Our target was a phage tail collar domain-containing protein, or possibly just one domain of it.

Here is the target sequence: MEDYIGVIEQWAGHRCPEYFMFCEGQTLSIKNHEALFSIIGTLYGGDGRENFKLPDLRPSNHDWGNGPRYMICINGLYPDFF

And here is the nanobody we started from: QVQLQESGGGLVQAGGSLRLSCAASGSISVILIMGWYRQAPGKQRELVAAILTLGLTKYANSVKGRFTISRDNAANTVYLQMNSLKPEDTAVYYCNVRAQLGGEIPQFYWGQGTQVTVSS

Predicted starting complex, target first:
């Protein structure tokens, strides 16, 4: 089953699954992530011309470092906005 | 605010061609998606074609191979080249954009629509 691009899920494993990235505020190029950019735009940062950012959903307190992490689907089904 | 100005509709015989244009203007930070929808009388509005910032496209199955969407980012303008038109393509065609107006949540904006009529 493929996930929708832009869906955010919690993941309990250490290694991020294929087609996901952990939500850690990374800067992504629009050229390589055009579909995800069309969904989230610059809502979480970036210049909107060459790059944009993922959400940063890491816990602010290190006591959460052993818990599940948030991940975002970067390649999958394109959501139907129509 | 965003203004969408559509042009290029009209009456054409089956097998003919039309080219639709839509220019977006206003206080726009980024345009994420540009596209065309259509609505025939008594039917729901349906996607015809959409194009993303760098040219990734989506087409309705009923128009693939006949319609081509393109985009001029410098002019904030989207085009729909419609070839091999059929009477079932008759509809009002609407320009649609998904855009951000300065860091806001992206939203959809709609044009007024332009009539396309394909006679047999």
């Amino acid at each position: 089953m493929e996930d929708y691009i832009g869906v955010i899920e919690q993941w309990a494993g250490h290694r991020c699954p294929e087609y996901f990235m952990f939500c850690e505020g990374q800067t992504l190029s629009i050229k390589n992530h055009e579909a995800l950019f069309s969904i989230i735009g610059t809502l979480y940062g970036g210049d909107g011309r060459e790059n944009f950012k993922l959400p940063d959903l890491r816990p602010s307190n290190h006591d959460w470092g052993n818990g599940p992490r948030y991940m975002i689907c970067i390649n999958g089904l394109y959501p139907d906005f129509f | 605010q965003v203004q969408l100005q559509e042009s290029g509709g009209g009456l054409v015989q089956a097998g003919g061609s039309l080219r639709l244009s839509c220019a977006a203007s206003g206080s726009i930070s980024v345009i994420l998606i540009m596209g065309w929808y259509r609505q025939a009388p008594g039917k729901q509005r349906e996607l015809v074609a959409a194009i993303l910032t760098l040219g990734l496209t989506k087409y309705a199955n009923s128009v693939k191979g006949r319609f081509t969407i393109s985009r001029d980012n410098a002019a904030n303008t989207v085009y729909l080249q419609m070839n091999s038109l059929k009477p079932e393509d008759t509809a009002v065609y609407y320009c649609n954009v998904r855009a951000q107006l300065g860091g806001e949540i992206p939203q959809f904006y709609w044009g007024q629509g332009t009539q396309v009529t394909v006679s047999s």

The site was a helical stretch of the target running from Ile30 to Ile39, together with loop residues including Gly41, Thr42, Tyr78, Phe81 and Phe82. I number both chains sequentially, without an antibody scheme, and every replacement belongs to the nanobody. All the structures and binding changes you will hear about were computed, and none was measured.

At the outset, the nanobody's CDR1 and CDR2 lay along the helical stretch, its CDR3 reached the neighbouring loops, and its framework met the target's Phe82. Each mutant was built from the best design so far, which I call the working design, and compared with it.

We began with Phe108His in CDR3, where the phenylalanine rested against the target's Phe81. Once it was introduced, the predicted interaction persisted essentially unaltered, and we kept the starting design. The histidine only grazed Phe81, and the nanobody's Ile33 lost that partner too, so these contacts probably contributed little here.

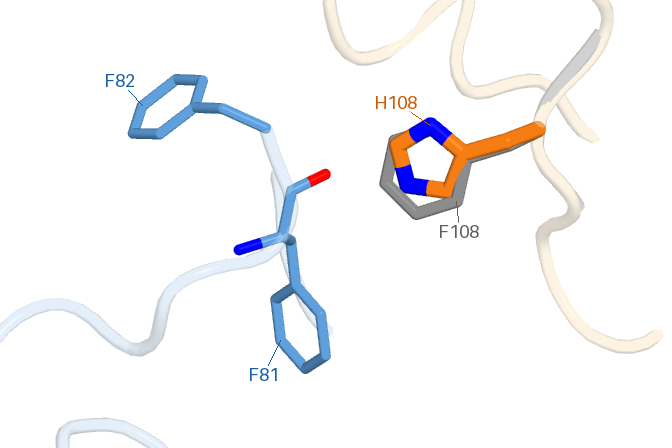
Phe108His is shown near the target's Phe81 and Phe82, with the old side chain gray, the new one orange and target residues blue. Dashes in these pictures mark polar contacts in a single prediction; some don't hold up in repeat predictions, and the text doesn't count them.

The next mutant combined Ile33Ala in CDR1 with Leu52Asn, Leu54Ala and Leu56His in CDR2. On the target, the isoleucine had touched Ser38 and Phe81, and the leucines, respectively, Glu34 and Ser38; Ile30, Lys31 and Glu34; and just the edge of Glu34. With these made, recognition was expected to deteriorate sharply. No reliable bound structure emerged. Losing so much hydrophobic surface was a plausible cause, though no single replacement could be blamed.

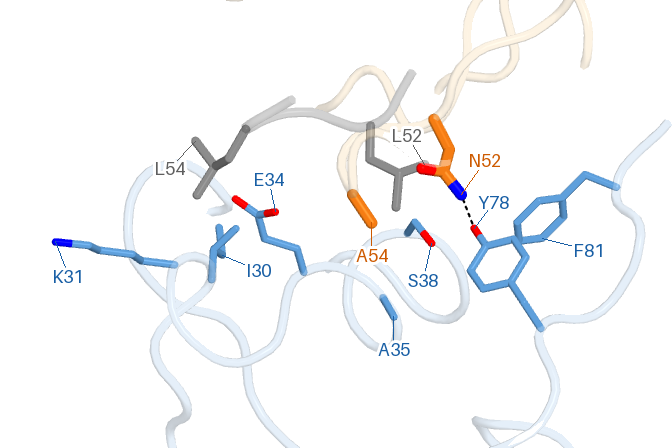
Leu52Asn and Leu54Ala are shown with the target's Ile30, Lys31, Glu34, Ser38 and Tyr78.

Then came Val30Ala, at a CDR1 valine that leaned on the target's Phe37. Predicted affinity following this replacement turned out lower. The binding mode became uncertain, so I can only suggest that, in this particular background, the valine helped seat the loop on that ring.

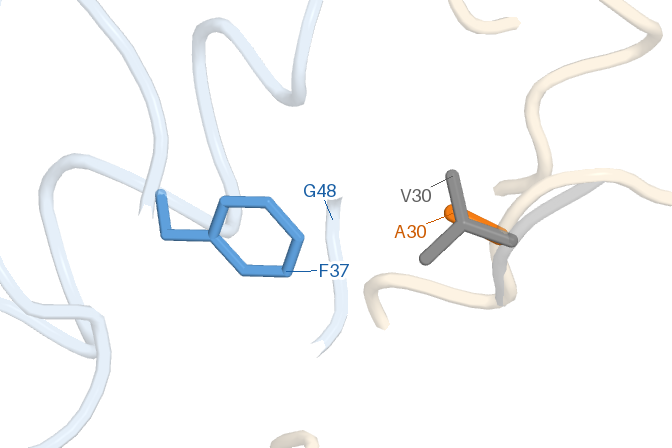
Val30Ala is shown beside the target's Phe37 and Gly48.

Another mutant carried Thr53Met, Leu54Trp, Arg98Phe and Phe108Tyr. The first two positions made backbone hydrogen bonds to the target's Glu34, the arginine hydrogen-bonded to the backbone of its Ser38 and Ile39, and the phenylalanine met its Phe81. The combined change hurt modelled binding badly, leaving no dependable arrangement to inspect. Crowding in CDR2 or loss of the arginine's hydrogen bonds could each have contributed.

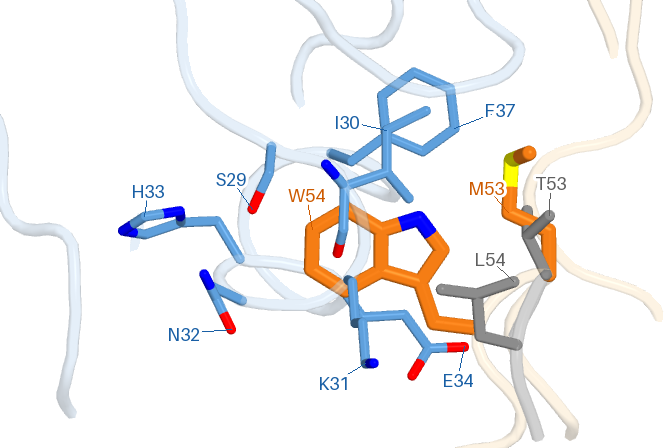
Leu54Trp and Thr53Met, laid onto the earlier design's pose, are shown with the target's Ile30, Lys31, Glu34 and Phe37.

We turned to Leu52Lys with Leu54His. Between them, these leucines covered the target's Ile30, Lys31, Glu34 and Ser38. Once the pair was introduced, the computed interaction weakened greatly, and the nanobody could not be placed with confidence. You might have expected lysine to pair with Glu34, but nonpolar cover for this helix apparently mattered more.

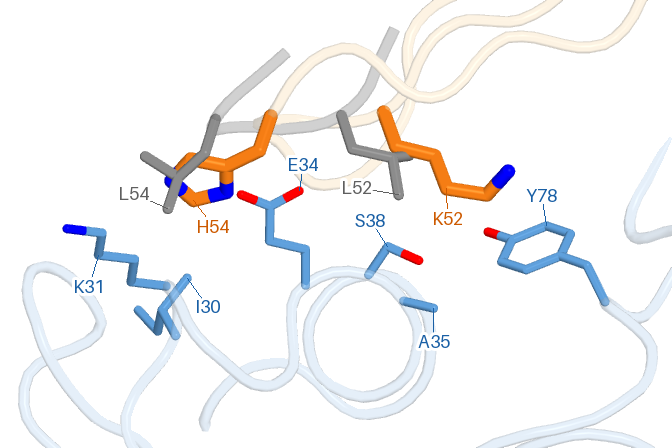
Leu54His and Leu52Lys are shown with the target's Ile30, Lys31, Glu34 and Ser38.

Next were Leu32Gly, Leu54Phe, Arg98Tyr and Phe108Leu. Leu32 of CDR1 had lain across the target's Phe37, Ser38 and Gly41, while the others met the start of the helical stretch, the backbone at its end, and Phe81, respectively. With all four made, recognition was predicted to deteriorate severely. No trustworthy complex was found. Glycine removed a whole side chain and the arginine was gone as well, so this said little about any one replacement.

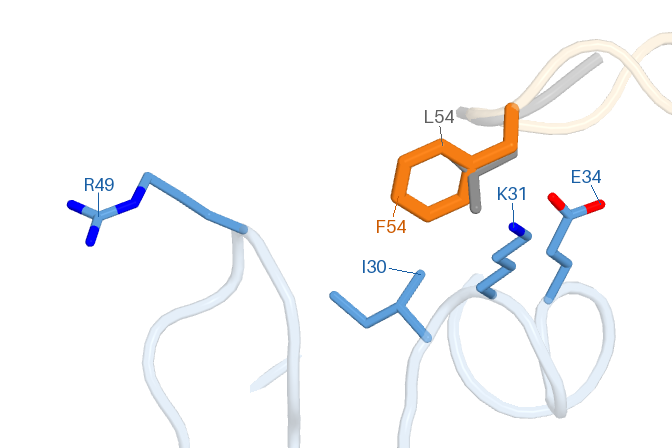
Leu54Phe is shown with the target's Ile30, Lys31, Glu34 and Arg49.

Val30Leu and Leu32Trp enlarged two CDR1 residues that shared the target's Phe37. Expected affinity following these replacements turned out far lower, with no settled binding mode. Perhaps tryptophan was too big to lie so close to the target's Ser38 and Gly41, although it was never tried alone.

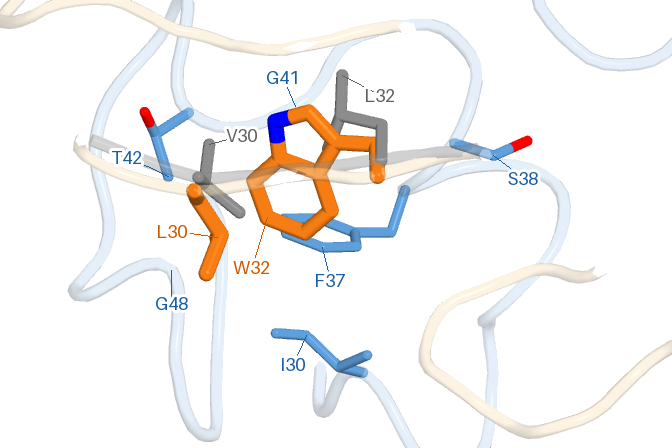
Leu32Trp and Val30Leu, laid onto the earlier design's pose, are shown with the target's Phe37, Ser38 and Gly41.

Arg98Met altered only the CDR3 arginine that bonded to the backbone of the target's Ser38 and Ile39. This change hurt predicted binding, and the structure became unreliable. Methionine is long and flexible but cannot donate a side-chain hydrogen bond. Backbone carbonyls at the end of a helix welcome a positively charged donor, which was probably what went missing.

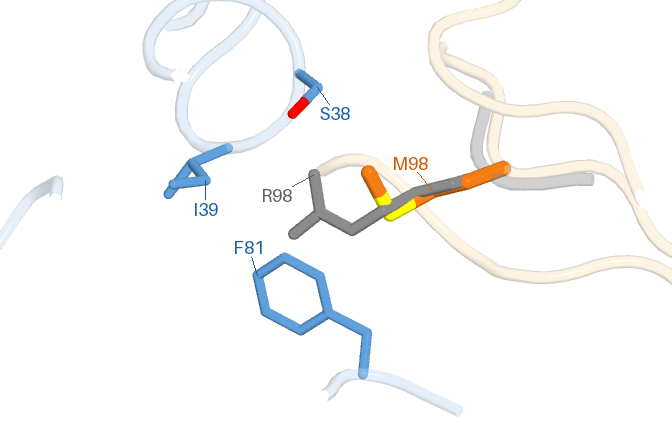
Arg98Met is shown near the target's Ser38, Ile39 and Phe81.

Arg98Val was then paired with Gln100Asn. Besides the arginine's bonds, this involved a CDR3 glutamine that touched the target's Gly41 and hydrogen-bonded to both the backbone and side chain of Thr42. Once both were introduced, the modelled interaction weakened drastically, without a credible complex. Valine has no side-chain donor and asparagine has less reach, so CDR3 may have lost both polar anchors.

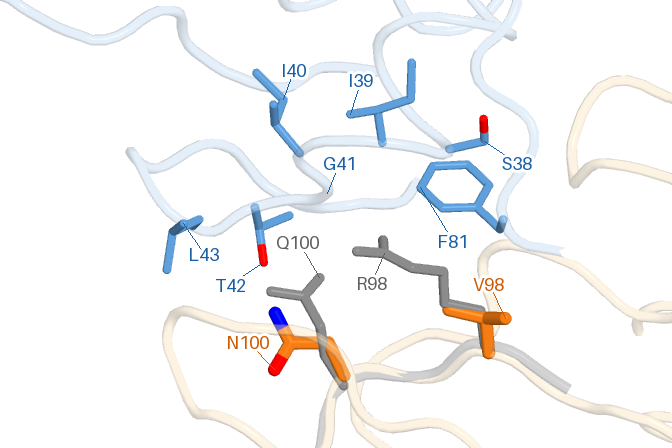
Gln100Asn and Arg98Val, laid onto the earlier design's pose, are shown with the target's Ser38, Ile39, Gly41 and Thr42.

Leu52Tyr with Leu54Tyr took us back to the leucines flanking the target's Glu34. With these made, recognition was expected to deteriorate. The nanobody's placement was too uncertain to explain why, though one possibility was that a tyrosine hydroxyl found neither room nor a partner.

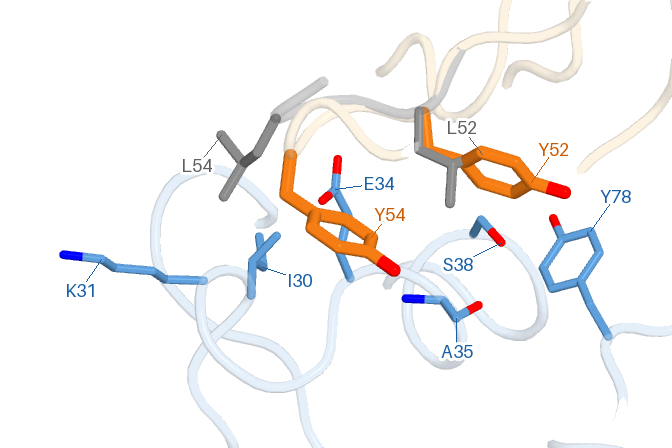
Leu54Tyr and Leu52Tyr, laid onto the earlier design's pose, are shown with the target's Ile30, Lys31, Glu34 and Tyr78.

Leu54Asn singled out the leucine that sat on the target's Ile30, Lys31 and Glu34. Computed affinity following this replacement turned out much lower, and no convincing structure remained. Asparagine resembles leucine in shape but is polar, which suggested that this spot needed a greasy side chain.

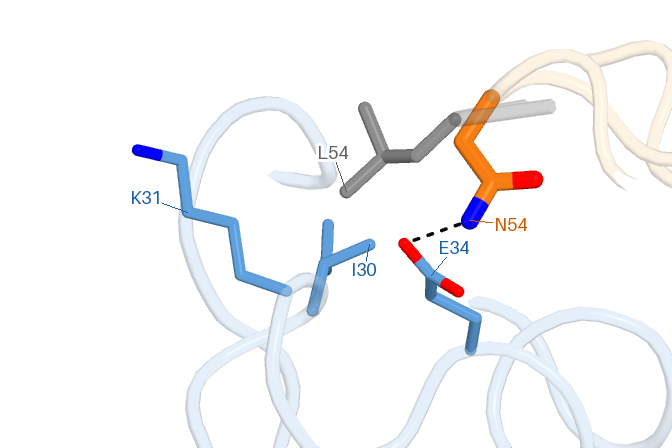
Leu54Asn is shown with the target's Ile30, Lys31 and Glu34.

Leu54Glu put a negative charge at the same position, beside the target's Lys31 and Glu34. The change hurt predicted binding. The glutamate merely brushed those two and left Ile30, and the backbone hydrogen bonds from nanobody positions 53 to 55 to Glu34 disappeared. New contacts with the target's Phe37, Leu43 and Tyr78 did not compensate. Lost hydrophobic cover, and perhaps repulsion from Glu34, seemed to have dislodged CDR2.

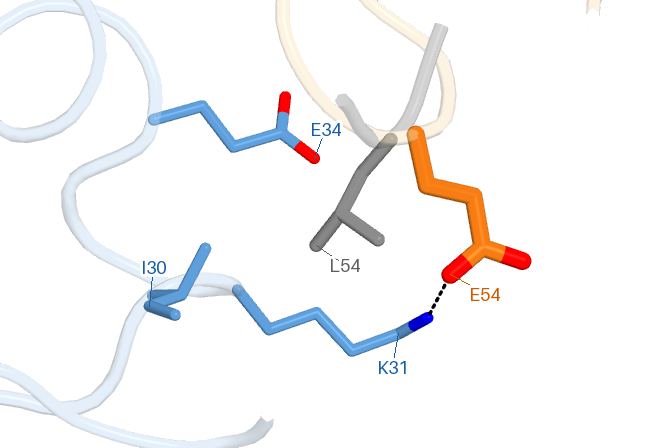
Leu54Glu is shown with the target's Ile30, Lys31 and Glu34.

Val30Asn and Phe108Asp made polar residues of the valine on the target's Phe37 and the phenylalanine on its Phe81. Once they were introduced, the predicted interaction weakened, with no firm binding mode. Such side chains probably made poor neighbours for those rings, but their effects could not be separated.

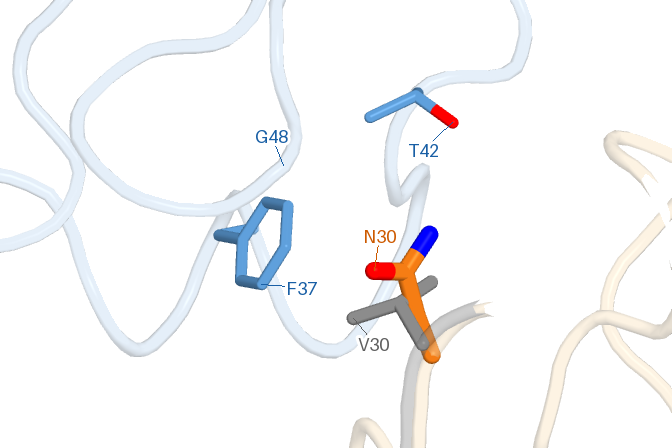
Val30Asn is shown with the target's Phe37, Thr42 and Gly48.

The following mutant joined Leu52Phe to Arg98Lys. The leucine had touched the target's Glu34 and Ser38, and the arginine the backbone of Ser38 and Ile39. With these made, recognition was predicted to improve, and this became the working design. The new ring kept the leucine's partners and reached the target's Ala35, Tyr78 and Phe81, while lysine retained the bond to Ser38. Phe81 also traded the nanobody's Phe108 for its Leu47, Ala50 and Lys58. Fuller packing between the helix and the aromatic residues was a likely reason, though neither replacement was tested alone.

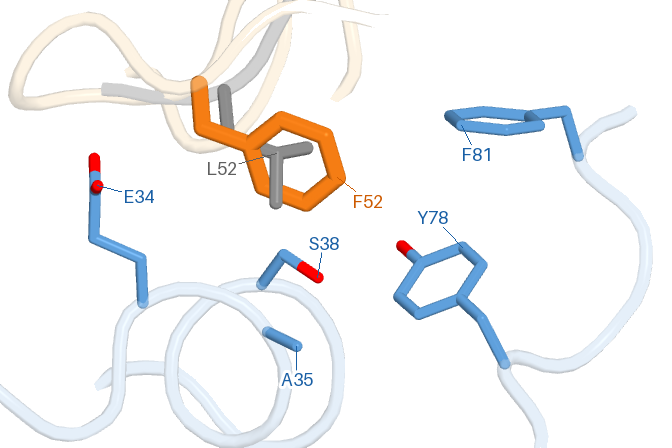
Leu52Phe is shown with the target's Glu34, Ala35, Ser38, Tyr78 and Phe81.

On that background we tried Ile33Trp, where the isoleucine now touched the target's Ser38. Modelled affinity following the replacement turned out lower. Tryptophan made only a glancing contact with the target's Tyr78. Although Phe108 regained the target's Phe81, the nanobody's Leu47 and Ala50 lost it, and framework Tyr37 lost a hydrogen bond to the backbone of Phe82. The bulky ring probably displaced this end of the target.

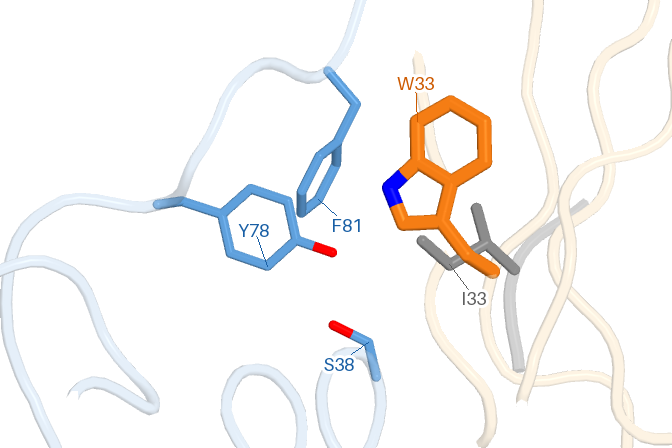
Ile33Trp is shown with the target's Ser38, Tyr78 and Phe81.

Leu54Phe then returned on its own, at the leucine covering the target's Ile30, Lys31 and Glu34. This change helped predicted binding and was carried forward. Phenylalanine kept those partners and the backbone bond to Glu34. The nanobody's Thr53 now reached Ile30 and its Leu56 added a backbone bond to Glu34, though Leu32 slipped off the target's Gly41. A broader nonpolar face seemed to seat CDR2 better. Notice that this same replacement had appeared in a poorly scoring combination, on a different background.

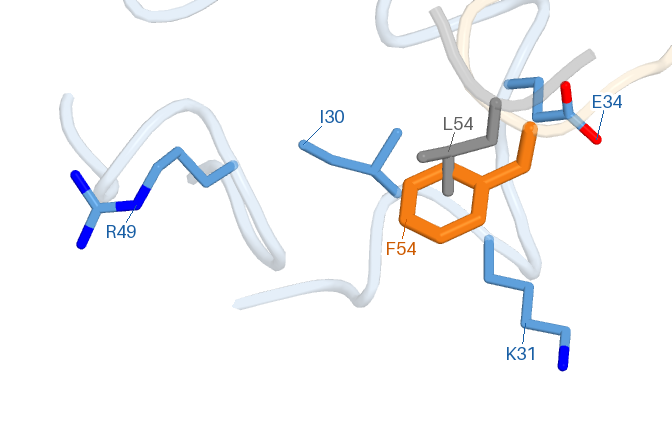
Leu54Phe is shown with the target's Ile30, Lys31, Glu34 and Arg49.

Phe52Trp and Phe54Ile altered both new rings, one spanning the target's helix, Tyr78 and Phe81, the other lying over Ile30, Lys31 and Glu34. Once they were introduced, the computed interaction weakened greatly, and no reliable complex emerged. Both new residues were hydrophobic, so shape was the likelier problem, whether tryptophan's bulk or isoleucine's branching.

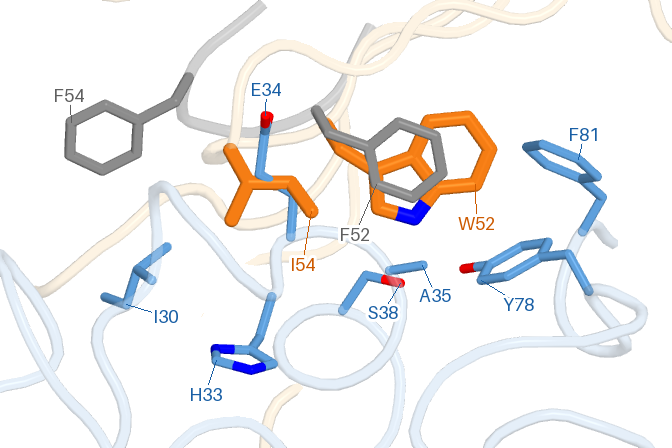
Phe52Trp and Phe54Ile, laid onto the earlier design's pose, are shown with the target's Ile30, Glu34, Ser38, Tyr78 and Phe81.

Another mutant combined Val30Ala, Ile33Leu, Gly55Val and Phe108His. The old residues met the target's Phe37, Ser38, Glu34 and Phe82, respectively, the glycine through its backbone. With these made, recognition was expected to improve, and all four entered the working design. Leu33 now rested on the target's Phe81, which the nanobody's Phe52 released. Val55 and His108 kept their partners, and Ala30 skimmed the target's Phe37 and Gly48. Leu32 regained Gly41, while Lys98 lost a salt bridge it had formed with the target's Asp80. These exchanges did not clearly explain the gain. Val30Ala had been unfavourable alone, so its effect was either outweighed or dependent on context.

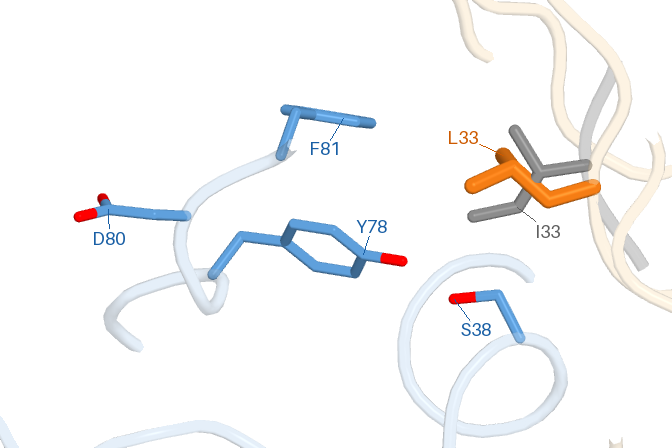
Ile33Leu is shown with the target's Ser38, Tyr78, Asp80 and Phe81.

We also tried Ile31Leu, Phe52Ile, Leu56Tyr and Lys98Thr. Ile31 scarcely reached the target's Phe37, Phe52 lay between its helix and Tyr78, Leu56 touched and hydrogen-bonded to Glu34, and Lys98 bonded to Ser38. Predicted affinity following these replacements turned out far lower, with no dependable structure. Losing both the ring at 52 and the long donor at 98 was a plausible cause.

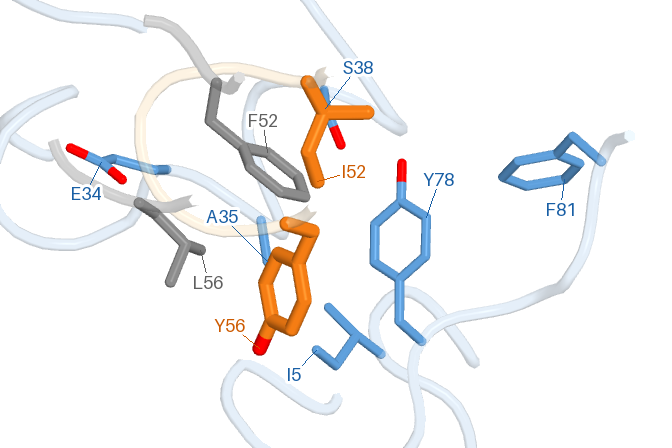
Phe52Ile and Leu56Tyr are shown with the target's Glu34, Ala35, Ser38, Tyr78 and Phe81.

The best design overall therefore carried Val30Ala, Ile33Leu, Leu52Phe, Leu54Phe, Gly55Val, Arg98Lys and Phe108His. Its interface was modelled with confidence, and it was predicted to bind far better than the starting nanobody.

Here is its sequence: QVQLQESGGGLVQAGGSLRLSCAASGSISAILLMGWYRQAPGKQRELVAAIFTFVLTKYANSVKGRFTISRDNAANTVYLQMNSLKPEDTAVYYCNVKAQLGGEIPQHYWGQGTQVTVSS

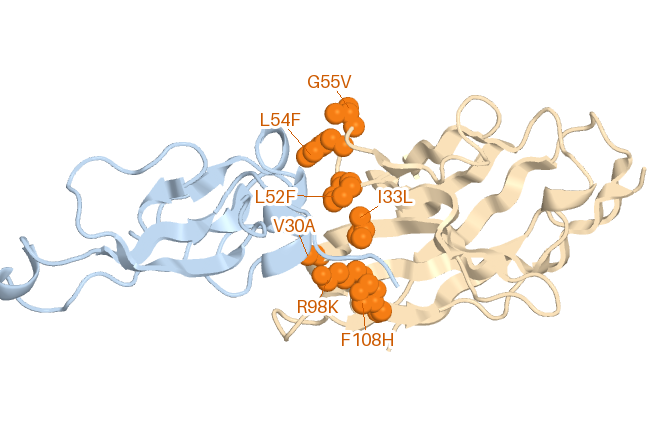
The whole final complex is shown with the target pale blue, the nanobody pale orange and the side chains that differ from the start as orange spheres.

So what did this target want? The predictions favoured nonpolar cover for its helical stretch, with phenylalanine at nanobody position 54 over Ile30 and Lys31, phenylalanine at 52 reaching toward Tyr78, and leucine at 32 against Phe37. Between the two rings, the CDR2 backbone held the target's Glu34 by hydrogen bonds. In CDR3 they favoured a long, positively charged donor at 98 for the backbone of Ser38, and keeping glutamine at 100 for Thr42. The target's Phe81 was cradled by the nanobody's Leu33, Leu47, Ala50 and Lys58, and its Phe82 by Tyr37, His108 and Trp110, with position 108 accepting either histidine or phenylalanine.

The predictions argued against polar or acidic side chains at 54, tryptophan at 33, and giving up the charged donor at 98. Tryptophan at 32, 52 or 54 and polar residues at 52 also fared poorly, but only in combinations, so take those as softer warnings.